# Minibinder design against a eukaryotic glutaredoxin

The binder covers the surface around the Cys-Pro-Phe-Cys active-site motif of a eukaryotic glutaredoxin. Exposed aromatic and proline rings form the middle of this patch, with charged and polar residues around its rim.

Target sequence: MALLKAKEIVDSNAVVVFSKSYCPFCSKVKKLLAELGASFRAVELDVEGDGSEIQAALAEWTGQRTVPNVFIGGKHIGGCDATTGIHKEGKLVPLLTEAGAVA

Starting binder, a helical protein of 93 residues: SREEAEEMKEYMREKYEEIAEEVEDEEERRELEEFYEIILRVIDRHFEDGLDLERVLNDYEDMFEENGVDEDDPYYRLYEFLKEYGREVLRRQ

Structure prediction before any mutation:
């Protein structure tokens, strides 16, 4: 039930980053969120026993096969380019605030 | 083996330093250094814990393709050295 698990994780956390521990763009997104003071849940798919199944479910659900795969307030944001892009537009912090991820 | 890991890391250090000399932007150079440090840990995990190096290399390729990272990008160039050396190491195993 990898899809149900992925949706439960997304629904129960203000920010979720589906990630792999050796992915530099995953590290970049996590670093950005940390620098903004955001609370987030990182799910490292390379160490999760069902990580491959979760990744496949995310691809089917969202259309995105890759990591980082970012959700804020239950909304699919996208990957590194998408997340950094909305930050450059001044829209990332408001989304984090609406989700309750930052004070 | 430990000896193979250290040889591979020394090779990657040499290549990282060559690439980093060409990167003028300080933030870009810092980001490259972080990727290089990740690569060192990947090498250690491969030899210590059996991390599947081929899977890591494939994931990097997919990631670069999605993010539009071309062959001239310092990240891609560093990855290519890792790929070439890593496949030689795997062939010997």
């Amino acid at each position: 039930m990898a899809l149900l698990k992925a949706k439960e994780i997304v629904d129960s956390n203000a920010v979720v980053v589906f990630s792999k521990s050796y992915c530099p763009f995953c590290s970049k997104v996590k670093k950005l969120l940390a620098e903004l003071g955001a609370s987030f849940r990182a799910v490292e798919l390379d160490v999760e026993g069902d990580g491959s199944e979760i990744q496949a479910a995310l691809a089917e659900w969202t259309g995105q096969r890759t990591v980082p795969n970012v959700f804020i307030g239950g909304k699919h944001i996208g990957g590194c380019d998408a997340t950094t892009g909305i930050h450059k537009e001044g829209k990332l912090v408001p989304l984090l605030t609406e989700a309750g991820a930052v004070a | 083996s430990r000896e193979e890991a250290e040889e591979m890391k020394e090779y990657m250090r040499e290549k990282y330093e060559e690439i980093a000399e060409e990167v003028e932007d300080e933030e870009e150079r810092r980001e490259l250094e972080e990727f290089y440090e990740i690569i060192l840990r990947v090498i250690d995990r491969h030899f210590e814990d059996g991390l599947d190096l081929e899977r890591v290399l494939n994931d990097y390729e997919d990631m670069f393709e999605e993010n539009g990272v071309d062959e001239d990008d310092p990240y891609y160039r560093l990855y290519e050295f890792l790929k070439e050396y890593g496949r030689e190491v795997l062939r010997r195993q």

Every structure and binding outcome described here comes from computation rather than measurement. Each design is made from the current lead, initially the starting binder, and compared with it. Mutations are always in the binder.

Design 1. Tyr60Phe removes the hydroxyl from a helix 3 residue that rests against target Tyr22 and Pro24 and hydrogen-bonds to the Tyr22 backbone. Should it be adopted, the target is predicted to be held more weakly, so the lead stays. Phe60 still touches both residues but makes no hydrogen bond. That bond probably accounts for the difference, as it pairs a backbone group that a bare ring cannot satisfy.

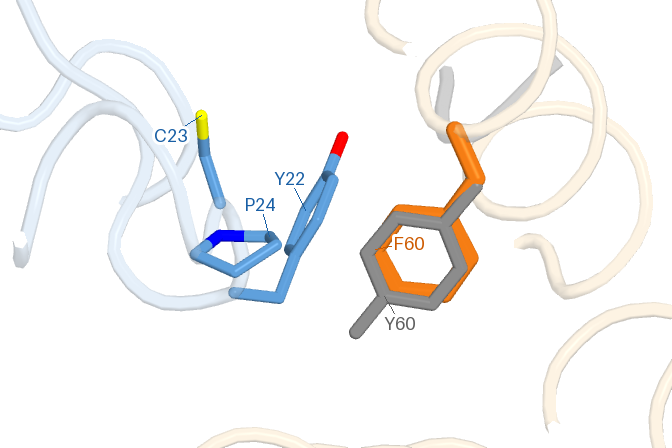
Tyr60Phe beside target Tyr22, Cys23 and Pro24, with the old side chain gray, the new one orange and target residues blue. Throughout, dashed lines are the polar contacts of just the one model drawn; only those that persist from model to model count as bonds in the text.

Design 2. Asp59Tyr replaces a helix 3 carboxylate that forms a salt bridge with target Lys20 and both touches and hydrogen-bonds to Tyr22. If it is introduced, the predicted verdict for binding is impairment, and it is dropped. Tyr59 lies against target Lys20, Tyr22 and Cys23 without those polar bonds. Binder Glu31 and Glu34 gain packing, but Tyr60 loses some against target Tyr22, and Glu66 leaves target Thr66. Extra bulk seems a poor substitute for a well-placed charge.

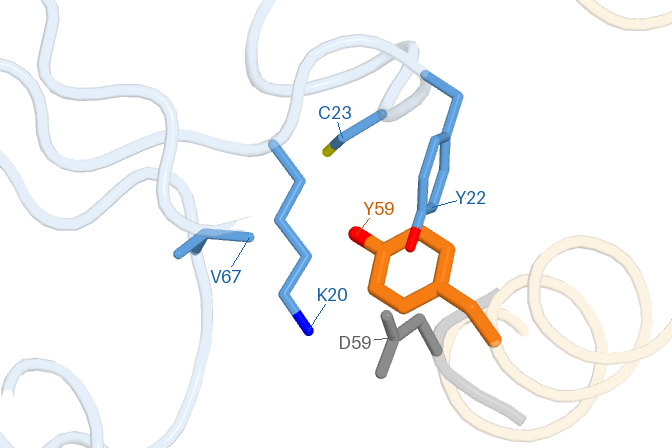
Asp59Tyr with target Lys20, Tyr22, Cys23 and Val67.

Design 3. Ile38Ala in helix 2 and Val56Ile in helix 3 alter side chains that both lean on target Tyr22. With them applied, predicted binding is reduced, and neither is kept. Ala38 hardly reaches Tyr22, while Ile56 stays in contact. Binder Asp59 also loses its packing against Tyr22, and Tyr60 against target Pro24. A looser nonpolar fit around these rings is a plausible cause, though either mutation could be responsible.

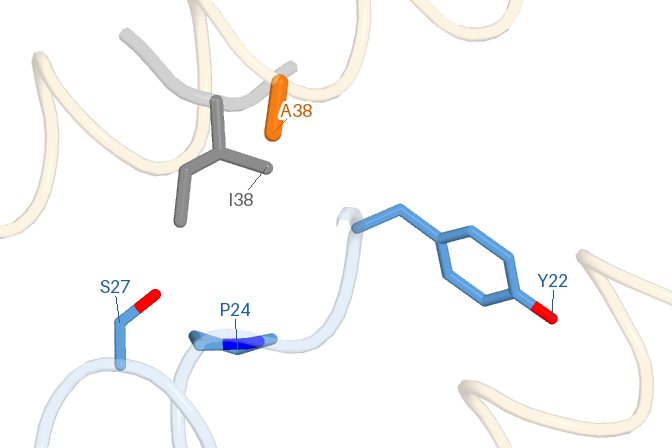
Ile38Ala with target Tyr22, Pro24 and Ser27.

Design 4. Arg55Ser and Glu66Arg both fall in helix 3, where Arg55 only grazes target Tyr22 and Ser52, and Glu66 touches and hydrogen-bonds to target Thr66. In the modelled complex, this variant binds less favorably than the current lead and is set aside. Ser55 has no lasting target contact, and Arg66 touches Thr66 without the hydrogen bond. Losing that bond may matter, as may adding positive charge near target Arg65, but the mutations are not tested separately.

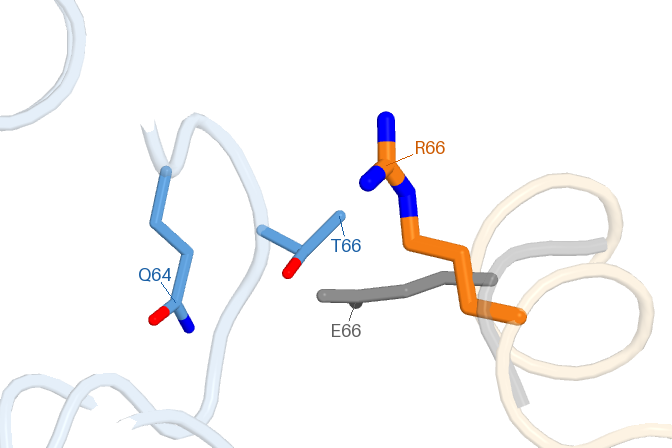
Glu66Arg with target Gln64 and Thr66.

Design 5. Arg45Pro replaces a helix 2 residue that hydrogen-bonds to target Ser21 and forms a salt bridge with Asp46, while Val69Ala shortens a loop residue lying against target Phe25. Should both be adopted, the target is expected to be held more weakly, so the lead is unchanged. Neither new residue keeps a stable target contact, and binder Glu27 comes near the like-charged target Glu35. Proline may distort helix 2, and alanine probably leaves Phe25 less covered.

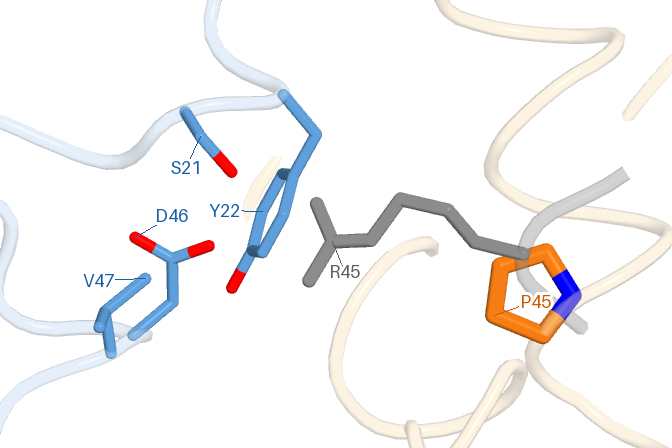
Arg45Pro with target Ser21, Tyr22, Asp46 and Val47.

Design 6. Glu34Met, in helix 2, and Asp59Met replace the salt-bridge partners of target Lys31 and Lys20, respectively. If they are introduced, the computed verdict is severe impairment, and both are discarded. Met34 settles against target Pro24 and Ser27, and Met59 against Tyr22 and Cys23. The salt bridges are gone, as is the hydrogen bond from position 59 to Tyr22. Nonpolar contact apparently cannot make up for leaving these lysines unpaired.

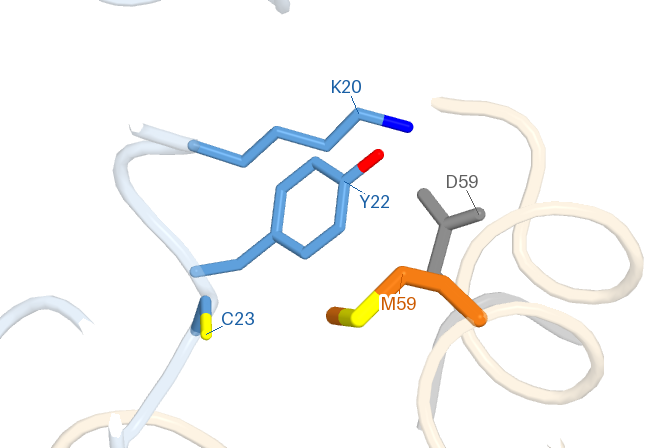
Asp59Met with target Lys20, Tyr22 and Cys23.

Design 7. Arg45Ala removes the side chain bonded to target Ser21 and Asp46, and Glu54Gln neutralizes a helix 3 residue with no regular target contact. With both applied, predicted binding is roughly maintained, and the lead stays. Neither new residue engages the target, while binder Asp59 gains packing against target Lys20. The Arg45 bonds therefore look dispensable, perhaps because water competes for them at the rim. This suggests that design 5 suffers more from the proline or the loss of Val69.

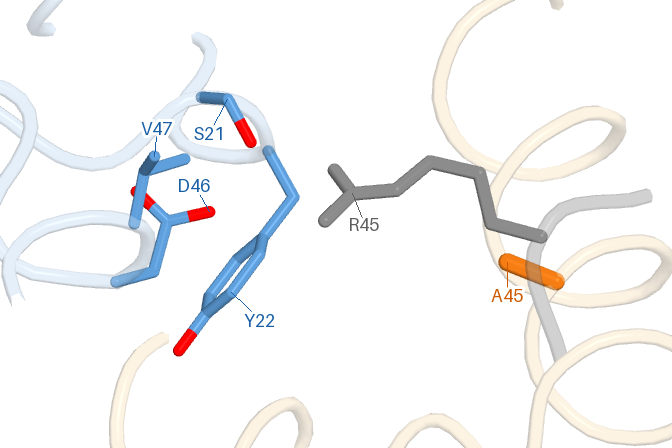
Arg45Ala with target Ser21, Tyr22, Asp46 and Val47.

Design 8. Ile38Leu reshapes a side chain touching target Tyr22, and Asp73His changes a loop residue that has no consistent target contact. In the modelled complex, this variant binds more favorably and becomes the current lead, carrying both mutations. Leu38 reaches target Pro24 as well as Tyr22, and binder Arg55 gains a hydrogen bond to target Ser52. His73 stays off the target. Leucine branches farther from the backbone and may fit between the rings better, although its effect is not isolated.

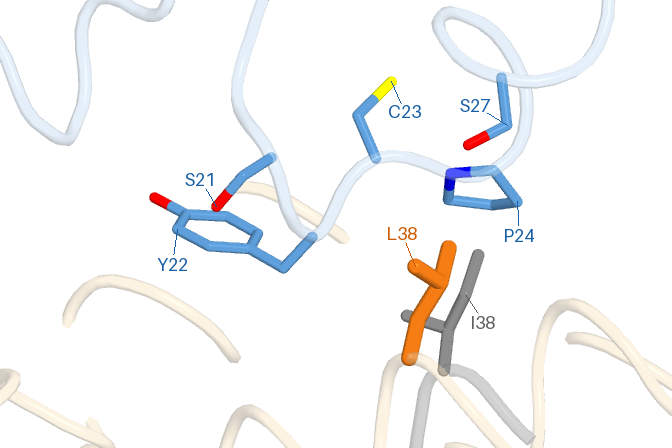
Ile38Leu with target Ser21, Tyr22, Cys23, Pro24 and Ser27.

Design 9. Arg45Lys and Asp59Glu preserve the charges of the residues bonded to target Ser21 and Asp46, and to Lys20 and Tyr22, respectively. Should they be adopted, the target is predicted to be held much more weakly, so neither is kept. Lys45 merely brushes Ser21. Glu59 retains the salt bridge and hydrogen bond, but rests against Lys20 instead of Tyr22. Since design 7 tolerates losing the Arg45 bonds, these contacts do not readily explain so large a drop. The longer glutamate may fit poorly, or lysine may carry its own cost.

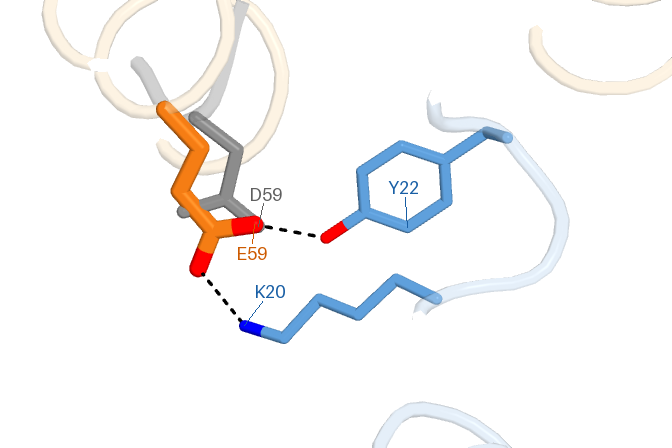
Asp59Glu with target Lys20 and Tyr22.

Design 10. Tyr60Lys replaces the ring that touches target Tyr22 and Pro24 and bonds to the Tyr22 backbone, while Asn67Leu replaces a helix 3 residue next to target Phe25. If both are introduced, the predicted verdict is severe impairment, and the lead stays. The binder cannot be placed reliably on the target, so new contacts are unknown. Trading a central aromatic ring for a flexible, charged chain is a likely cause, though Leu67 may contribute.

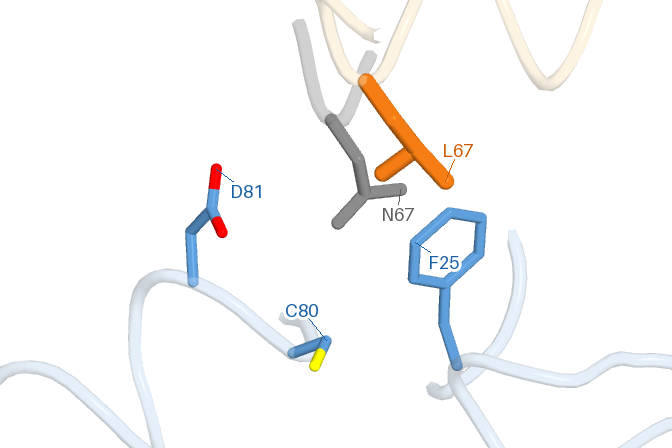
Asn67Leu, laid onto the earlier design's pose, with target Phe25, Cys80 and Asp81.

Design 11. Arg2Asn changes a residue at the start of helix 1 that makes no sustained contact with the target. With it applied, predicted binding is enhanced, and this design becomes the current lead. Asn2 does not engage the target either, so contacts do not explain the gain. Removing a positive charge from the helix's amino end could help the binder's own fold, but that is conjecture.

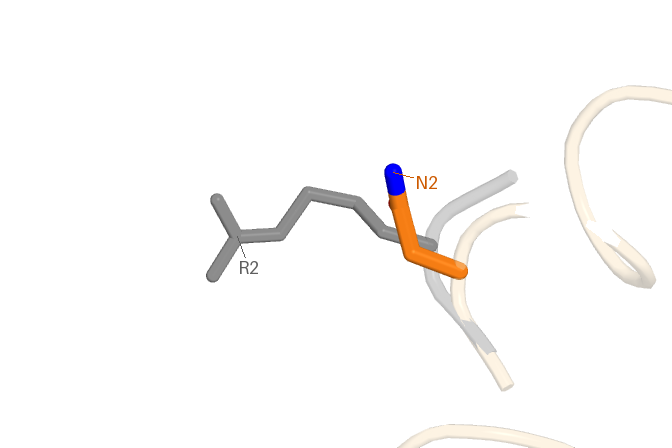
Arg2Asn, with no target residue close enough to be drawn.

Design 12. Glu21Ala in helix 1 and Tyr36Leu in helix 2 replace residues that do not regularly touch the target. In the modelled complex, this variant binds about as favorably as the current lead, which is retained. Both new residues remain outside the interface. Binder Arg55 loses its hydrogen bond to target Ser52, suggesting that this bond contributes little.

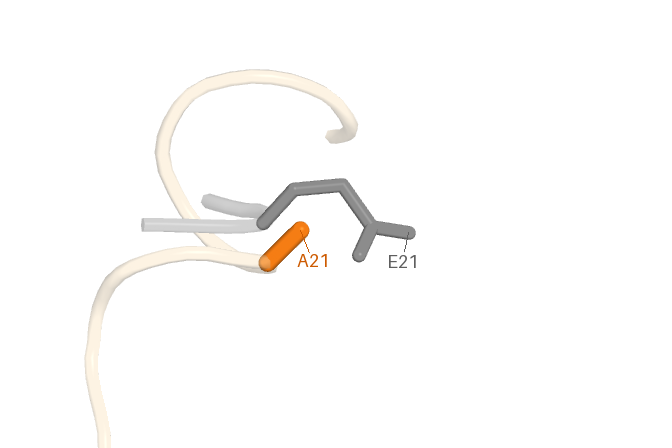
Glu21Ala, with no target residue near enough to appear.

Design 13. Val56Ala shortens a side chain against target Tyr22, and Tyr75Phe removes the hydroxyl from a helix 4 residue touching target Pro24 and Phe25. Should both be adopted, the target is expected to be held more weakly, so they are dropped. Ala56 still meets Tyr22, now joined by binder Leu51, but Phe75 touches only Pro24. Reduced coverage of Phe25 or the smaller side chain at 56 could explain the loss.

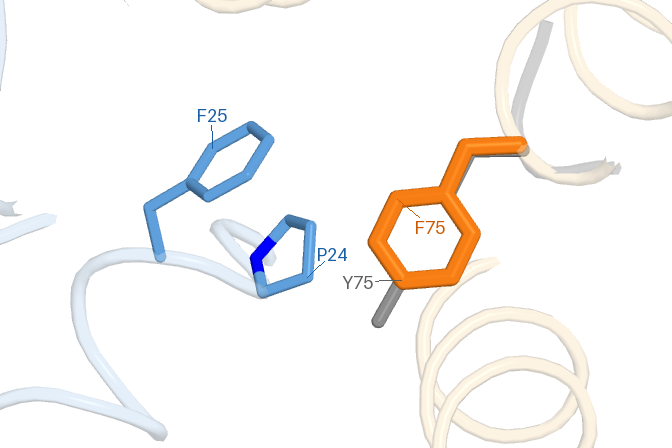
Tyr75Phe with target Pro24 and Phe25.

Design 14. Leu38Val and Tyr60Phe alter residues that each touch target Tyr22 and Pro24, with Tyr60 also bonding to the Tyr22 backbone. If they are introduced, the computed verdict is severe impairment, and the lead is unchanged. Val38 and Phe60 both keep Tyr22 but lose Pro24, and the hydrogen bond disappears. Tyr60Phe alone is less damaging in design 1, on an earlier lead, so uncovering Pro24 probably compounds the loss of the bond.

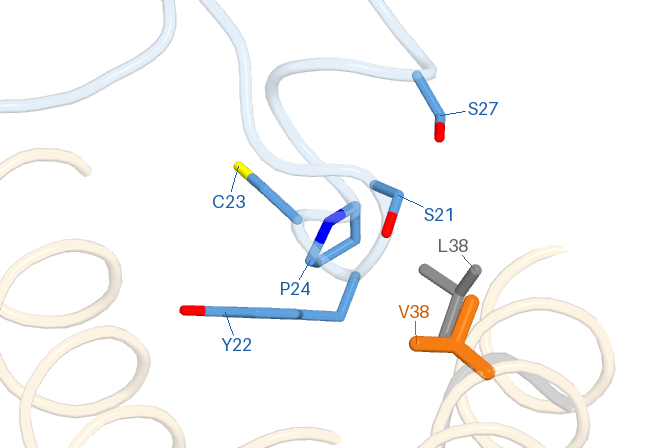
Leu38Val with target Ser21, Tyr22, Cys23, Pro24 and Ser27.

Design 15. Met63Pro and Asn67Glu fall late in helix 3, where Met63 touches target Cys23 and Phe25, and Asn67 touches Phe25. With both applied, predicted binding is enhanced, and the pair is carried into a new lead. Pro63 sits against target Phe25 and Thr66. Glu67 touches Phe25, Cys80 and Asp81 and hydrogen-bonds to the backbone of the latter two. Binder Glu31 gains a salt bridge with target Lys28, while Arg55 loses its bond to Ser52. Cys80 and Asp81 begin a target helix, whose free backbone NH groups should suit a carboxylate, but the proline may share the credit.

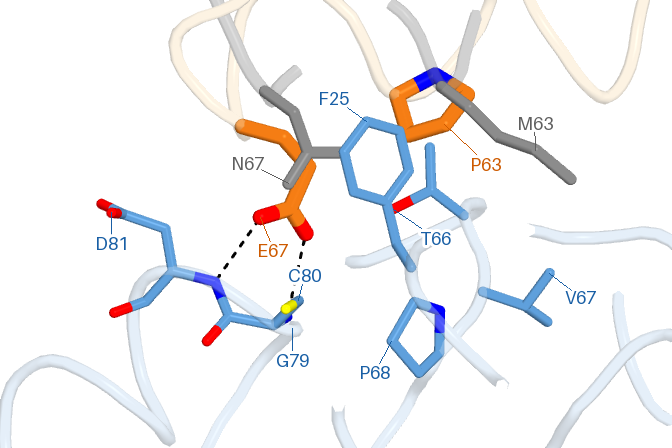
Asn67Glu and Met63Pro with target Phe25, Thr66, Val67, Pro68, Gly79, Cys80 and Asp81.

Design 16. Arg45Lys changes the partner of target Ser21 and Asp46, and Glu67Ser shortens the residue that touches target Phe25 and bonds to the Cys80 and Asp81 backbone. In the modelled complex, this variant binds far less favorably than the current lead and is discarded. No dependable binding arrangement emerges. Serine is uncharged and probably too short to reach that backbone, although Lys45, also present in design 9, may share the blame.

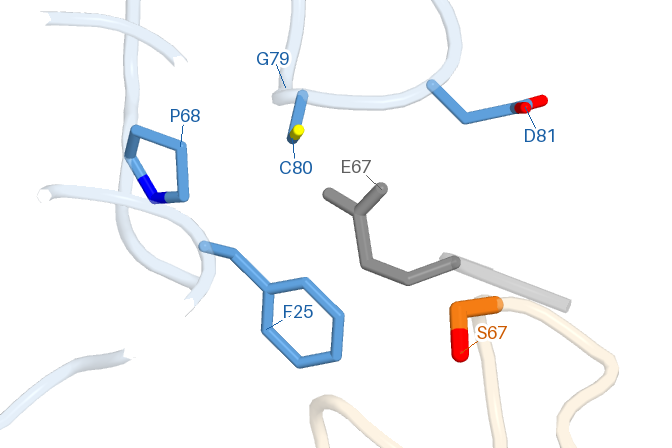
Glu67Ser, laid onto the earlier design's pose, with target Phe25, Pro68, Gly79, Cys80 and Asp81.

Design 15 is the best overall, carrying Arg2Asn, Ile38Leu, Met63Pro, Asn67Glu and Asp73His. It is predicted to bind far better than the starting binder, through a confidently modelled interface.

Final sequence: SNEEAEEMKEYMREKYEEIAEEVEDEEERRELEEFYELILRVIDRHFEDGLDLERVLNDYEDPFEEEGVDEDHPYYRLYEFLKEYGREVLRRQ

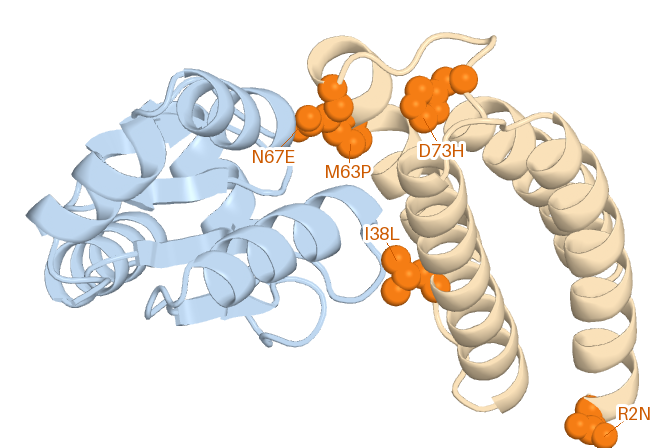
The whole final complex, with the target pale blue, the binder pale orange and side chains that differ from the start as orange spheres.

The predictions favor close nonpolar coverage of target Tyr22, Pro24 and Phe25. Binder Leu38 and Tyr60 span the first two, with the Tyr60 hydroxyl bonding to the target backbone. Val42 and Val56 add to the cover of Tyr22, Phe35 and Tyr75 meet Pro24, and Pro63, Phe64, Val69 and Tyr75 surround Phe25.

Around this center, the predictions favor acidic side chains of suitable reach: Asp59 for target Lys20 and Tyr22, Glu66 for target Thr66, and Glu67, alongside Pro63, for the backbone of target Cys80 and Asp81. Binder Glu31, Glu34 and Asp62 pair with target Lys28, Lys31 and Arg65, respectively, though none is tested alone. The bonds made by binder Arg45 and Arg55 appear optional.

The predictions argue against removing the Tyr60 hydroxyl or replacing Asp59. On the less certain evidence of paired mutations, they also disfavor shrinking the side chains at 38, 67, 69 or 75, replacing Val56, removing the negative charge at 34 or 66, and placing proline or lysine at 45.